Student: The target is a bacterial HicB family protein: MKTSDRYLKIVEWSEEDQCYVGTCPGLMLGGIHGDEEAKVYRELCQVVEEWIDIYEQDGEPLPEATAGREYSGKFVVRVGQDLHKALAIGAMRHGESLNEHCVHLLREERARYGENKRAQRISGRARPSRKR

The starting nanobody, numbered sequentially like the target, is: QVQLQESGGGLEQPGGSLRLSCATSGVFFLIKDLGWYRQAPGKQRELVATFKHGGRIEYADFVEGRFTISRDNAKNTVYLQMNGLRPEDTAVYYCHAEIFESSSRKTEEYWGQGTQVTVSS

Structure prediction before any mutation:
Amino acid sequence: MKTSDRYLKIVEWSEEDQCYVGTCPGLMLGGIHGDEEAKVYRELCQVVEEWIDIYEQDGEPLPEATAGREYSGKFVVRVGQDLHKALAIGAMRHGESLNEHCVHLLREERARYGENKRAQRISGRARPSRKR
Amino acid sequence: QVQLQESGGGLEQPGGSLRLSCATSGVFFLIKDLGWYRQAPGKQRELVATFKHGGRIEYADFVEGRFTISRDNAKNTVYLQMNGLRPEDTAVYYCHAEIFESSSRKTEEYWGQGTQVTVSS
Repeated sequence: MKTSDRYLKIVEWSEEDQCYVGTCPGLMLGGIHGDEEAKVYRELCQVVEEWIDIYEQDGEPLPEATAGREYSGKFVVRVGQDLHKALAIGAMRHGESLNEHCVHLLREERARYGENKRAQRISGRARPSRKR
Repeated sequence: QVQLQESGGGLEQPGGSLRLSCATSGVFFLIKDLGWYRQAPGKQRELVATFKHGGRIEYADFVEGRFTISRDNAKNTVYLQMNGLRPEDTAVYYCHAEIFESSSRKTEEYWGQGTQVTVSS
């Protein structure tokens, strides 16, 4: 198993850019693109290997593995006393548990975040720059 | 073409604060580094703060916890919050990006035009 196998690789169609986009979240900022899904994936694998070499050359510690990670749905967040109070009051006002209230807020923000990224790309992008 | 536009510099008193902004365009490339450098008159350009490779943050030692680098993904903007300003922080501050071009397998550096920060003595 190669080191690069530990990192999640994503290739997906971009309607905005009219091409396939390949990314590796957590390891790389940005991505690659192309017109053929399989070709983009092969190039992404090669670029990820080269990127890991750059980490090593620069003496940068590699991030935690992202491929094959399991998520229980349970985690702890330390929000401080002021925010904790605000969330507890908000839950009471909505007639729901603190957990239910937090989940609703997190779901709303996740949806707004994804929507903002799509809107921003649509407004600011003609297509990615490619060089020979 | 990647373009970097800085703003937010100015004149400030010792102990004061400024927030620098750098708007980026063309950010669909692989970003190796994205952050801030500074250059005082007669001195070499030096790192202040940067996001490395996958998002790890590096600060120069002289920052001593006074500055904070951050990003706003929705606005494609990187910020430098500068608190506890000192006269020795007087310099031109440059936004810097190092972009990996997958077709050539090379990185290219891009610099903004710079924004002046002056802290009175």

Tutor: All structures and binding outcomes here are a model's predictions, not measurements.

Student: What does the first trial, G55D in the binder's CDR2, do?

Tutor: It ranks about the same, so the starting design remains the incumbent. Gly55 only grazes target Leu29, and the aspartate finds no lasting partner for its charge.

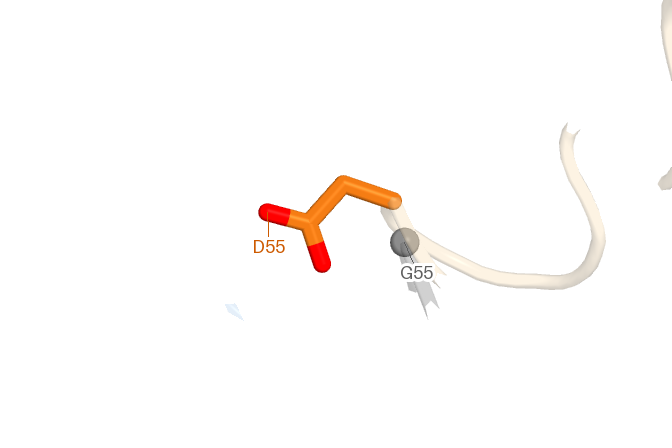
G55D, with the old residue gray and the new orange; target residues, blue in other close-ups, are too distant to draw. Only one of the repeated predictions is pictured each time, with dashes for its possible hydrogen bonds; only those that persist from model to model count as bonds in the text.

Student: And K32W, in CDR1?

Tutor: That design is far less likely to bind, by the model, and is dropped. Lys32 lies against target Trp51 and Ile54 and forms a salt bridge with Asp58. The variant cannot be placed reliably, but tryptophan would remove the charge and might crowd that helix.

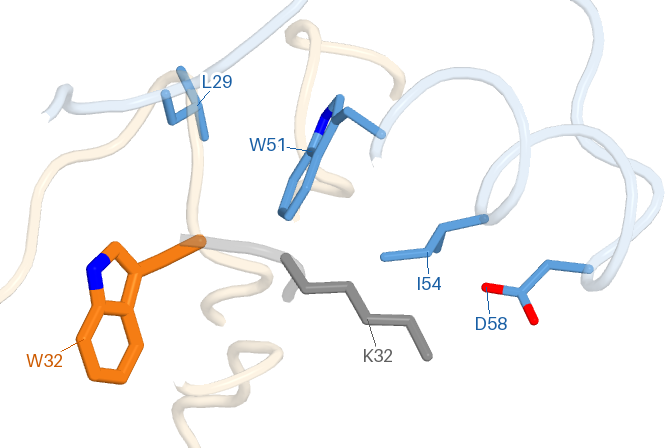
K32W laid onto the earlier pose, beside target Leu29, Trp51, Ile54 and Asp58.

Student: What about T107D in CDR3?

Tutor: The ranking hardly moves, and the incumbent stays. Neither residue holds a target contact. The pose shifts, however: binder Leu30 gains a backbone hydrogen bond to target Gly31, while binder Lys32 loses its salt bridge. Such gains and losses may cancel.

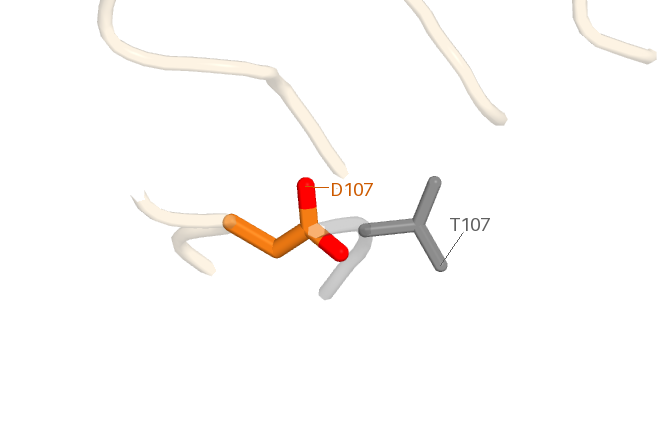
T107D, with no target residue close enough to draw.

Student: How do L30I, I31M, R56K and S103D fare together?

Tutor: They rank worse and are discarded. In the incumbent, Leu30 nestles against target Met28, Gly31 and Trp51, Ile31 meets target Leu29, and Arg56 pairs with target Glu60; Ser103 has no steady partner. Even similar side chains may disturb that fit, but the new pose is uncertain and no single substitution can be blamed.

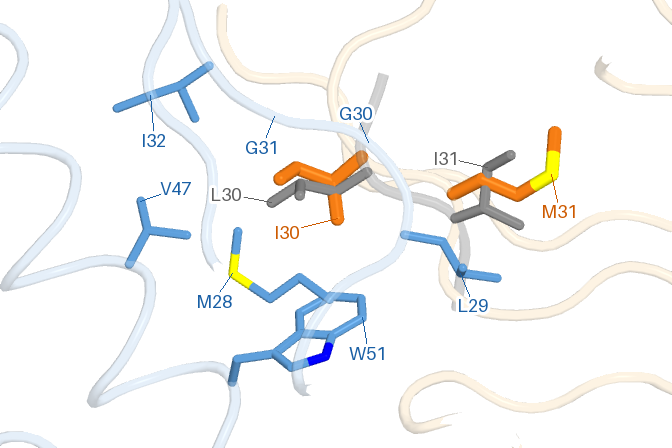
L30I and I31M laid onto the earlier pose, near target Met28, Leu29, Gly31 and Trp51.

Student: And L30N, H53N, R56S and S103A?

Tutor: This set is predicted to weaken binding greatly, so none is kept. No dependable pose emerges. Smaller polar residues plausibly sacrifice Leu30's hydrophobic packing, Arg56's salt bridge and His53's fit against target Tyr55, Asp58 and Glu60, though their effects cannot be separated.

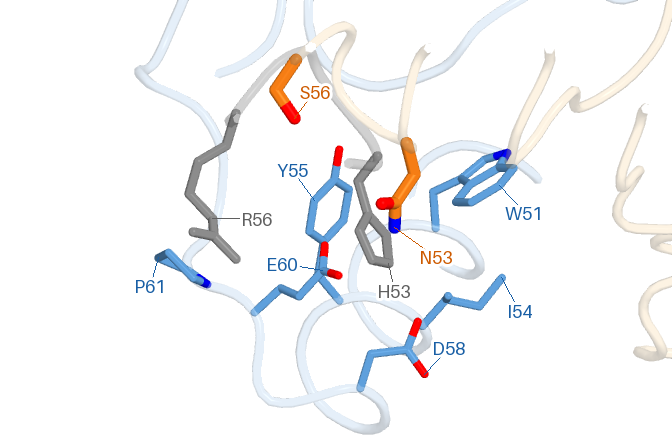
H53N and R56S, with target residues including Tyr55, Asp58 and Glu60.

Student: What happens with E98L in CDR3?

Tutor: It ranks better and becomes the incumbent. Neither glutamate nor leucine steadily touches the target, so contacts do not explain the gain. Removing a negative charge might help against this acidic site, but that is conjecture.

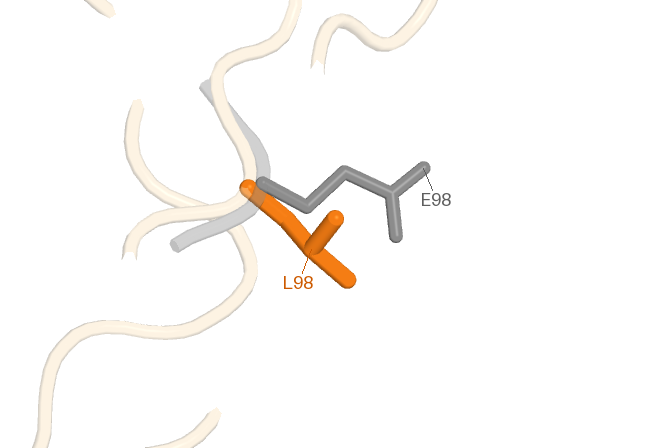
E98L, with no target residue within drawing range.

Student: How about G54K in CDR2?

Tutor: Predicted binding is much weaker, so Gly54 stays. Its backbone hydrogen-bonds to target Tyr55. The lysine variant has no trustworthy pose; perhaps this spot lacks room for a side chain, or needs glycine's backbone flexibility.

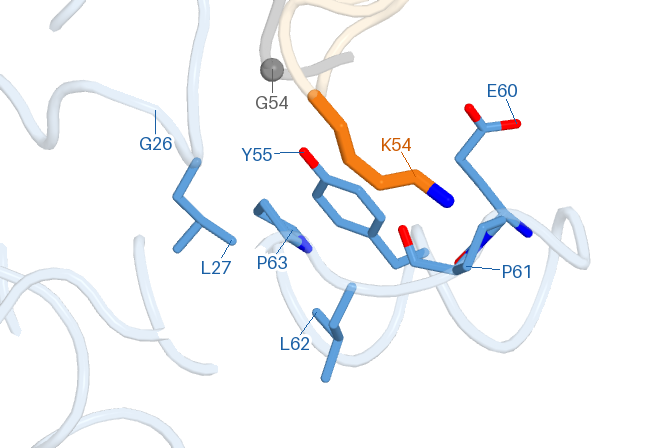
G54K laid onto the earlier pose, near target Gly26, Leu27, Tyr55 and Pro63.

Student: What does I31L do in CDR1?

Tutor: It ranks worse and is set aside. Leucine still rests against target Leu29 but loses Ile31's backbone hydrogen bond to it. The pose also shifts, pulling binder Phe28 off target Asp17, Val21 and His33, and new contacts elsewhere apparently fail to compensate.

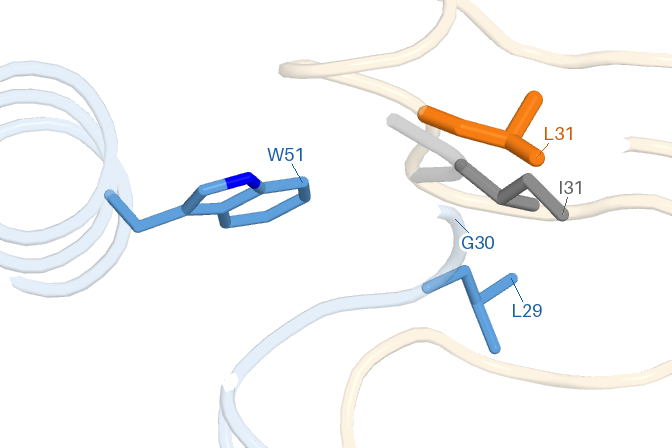
I31L beside target Leu29, Gly30 and Trp51.

Student: And I31M on its own?

Tutor: This too ranks worse, leaving the incumbent in place. Methionine keeps both the packing and the backbone bond with target Leu29, but neighboring binder Leu30 loses touch with target Val47. Isoleucine, branched close to the backbone, may support this loop arrangement better than either replacement.

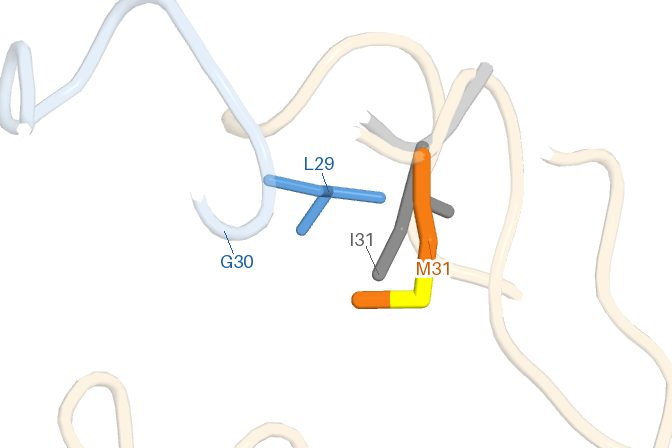
I31M beside target Leu29 and Gly30.

Student: What comes of combining F29Y, I31L, H53Y and G55D?

Tutor: The model finds this design more likely to bind, and all four join E98L in the incumbent. In a shifted pose, binder Tyr29 lies against target Ile32 and Val47, with a backbone hydrogen bond to Trp51. Binder Tyr53 keeps histidine's hydrogen bond to target Asp58, and its larger ring reaches Trp51. Binder Asp55 now meets target Gly26, while Leu31 still covers target Leu29.

Alone, I31L ranks worse and G55D is neutral, so context seems to matter. The tyrosines may drive the gain, but neither is tested separately.

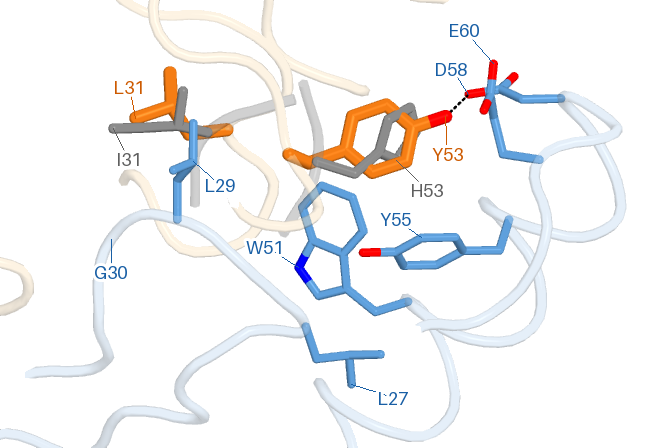
H53Y and I31L, with target residues including Leu29, Trp51, Tyr55 and Asp58.

Student: What about F28G, D33E, F100Y and E109D?

Tutor: Together they rank better and are carried forward. In CDR1, Phe28 has only glancing contacts by this stage, whereas Gly28 makes a backbone hydrogen bond with target Gly31; losing the ring may let the chains approach. Binder Glu33 skims target Leu29, Tyr100 touches target Ile54 more lightly than Phe100, and Asp109 has no steady partner.

In the framework, Arg71 and Asn76 gain hydrogen bonds to the target's Leu29 backbone and Asp17, respectively, while Lys75 loses a salt bridge to target Glu16. Credit belongs to the set.

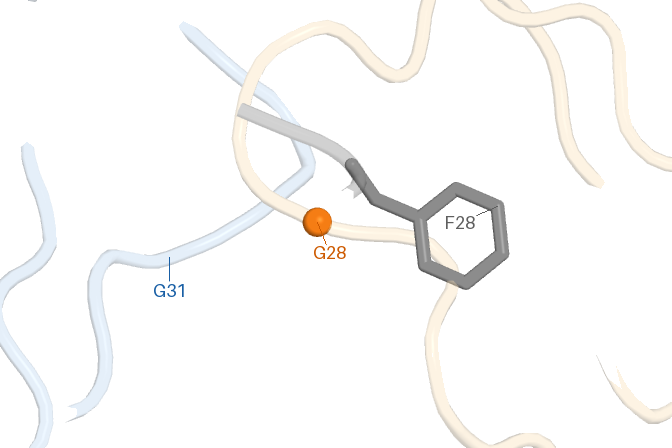
F28G beside target Gly31.

Student: How does the trial of Y29V, E33I, F51I and Y53H turn out?

Tutor: It ranks far worse, and the incumbent stands. Val29 keeps most of Tyr29's contacts, Ile33 still skims target Leu29, and Ile51 leans on that leucine as Phe51 does. His53, however, trades the hydrogen bond to target Asp58 for bonds to Tyr55 and Glu60. The altered pose also separates binder Lys32 from target Trp51 and brings binder Asp72 near target Glu16. Reduced aromatic bulk and charge repulsion could both contribute.

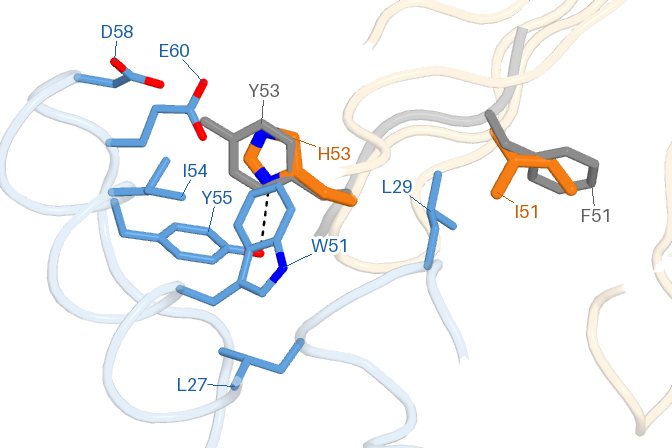
Y53H and F51I, with target residues including Leu29, Tyr55, Asp58 and Glu60.

Student: And G54L in CDR2?

Tutor: Binding is predicted to weaken sharply, so glycine is retained. Leucine reaches target Gly26, Leu27, Met28 and Pro63, but the backbone bond to target Tyr55 disappears, and the binder moves, losing the Arg71 and Asn76 hydrogen bonds. With G54K, this suggests that bulk fits poorly here, whether charged or hydrophobic.

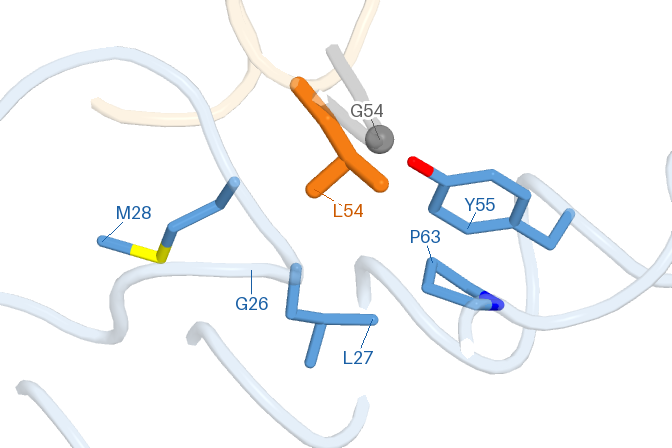
G54L among target Gly26, Leu27, Met28, Tyr55 and Pro63.

Student: What does T107D do on the present incumbent?

Tutor: This time it ranks better and is kept. Position 107 still has no stable contact with the target, so the contacts offer no explanation. A substitution that is neutral in one background can help in another.

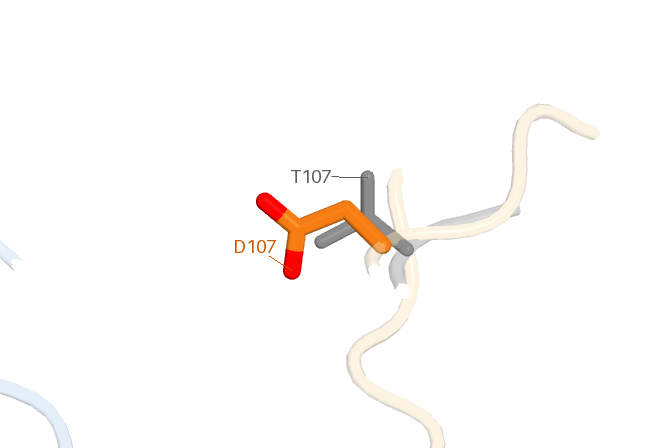
T107D, with no target residue near enough to show.

Student: And R56Y in CDR2?

Tutor: By the model, that makes binding less likely, so Arg56 stays. Arginine lies along target Glu60 and forms a salt bridge with it, whereas uncharged tyrosine finds no lasting contact. Binder Gly54 also loses its bond to target Tyr55. These losses seem to outweigh added contacts with target Leu29.

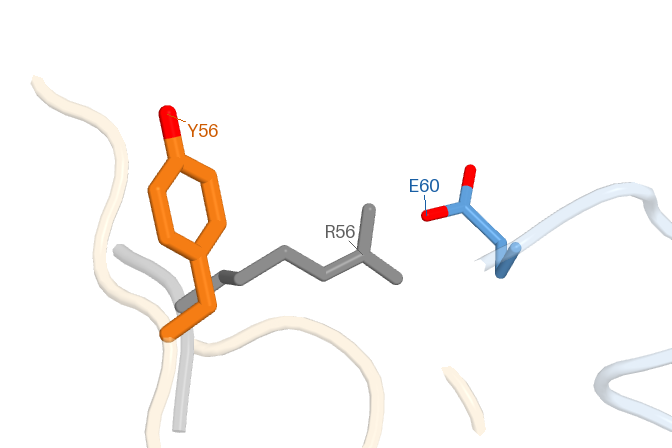
R56Y beside target Glu60.

Student: Which design is best overall?

Tutor: The incumbent carrying F28G, F29Y, I31L, D33E, H53Y, G55D, E98L, F100Y, T107D and E109D. It ranks far better than the start, and its interface is predicted with confidence: QVQLQESGGGLEQPGGSLRLSCATSGVGYLLKELGWYRQAPGKQRELVATFKYGDRIEYADFVEGRFTISRDNAKNTVYLQMNGLRPEDTAVYYCHALIYESSSRKDEDYWGQGTQVTVSS

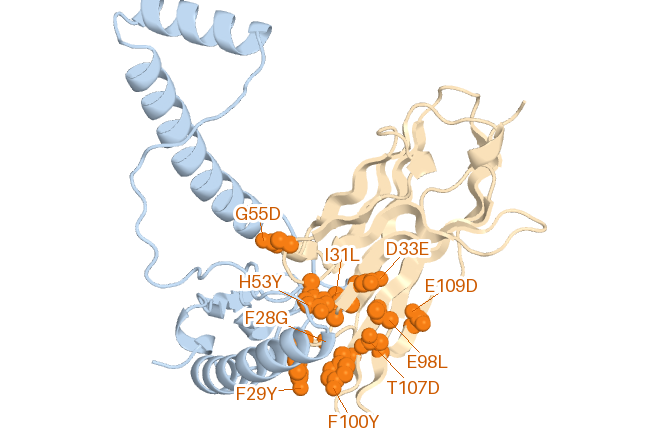
The final complex, with the target pale blue, the binder pale orange and changed side chains as orange spheres.

Student: So what does this target want from a binder?

Tutor: The predictions favor hydrophobic and aromatic packing bordered by positive charges. Binder Tyr29 covers target Ile32 and Val47, Leu31 and Phe51 meet target Leu29, and Tyr100 settles against target Ile54. Binder Tyr53 combines packing on target Trp51 and Tyr55 with a hydrogen bond to Asp58. Several of these residues arrive in groups, so their individual worth is uncertain.

Single substitutions argue more directly for keeping binder Lys32 and Arg56 opposite target Asp58 and Glu60, and Gly54 where the backbone meets target Tyr55. Binder Leu98 and, in the later background, Asp107 are also favored, for reasons the contacts leave open. The predictions disfavor aromatic replacements for either salt bridge, bulk at position 54, and shrinking several packing residues at once.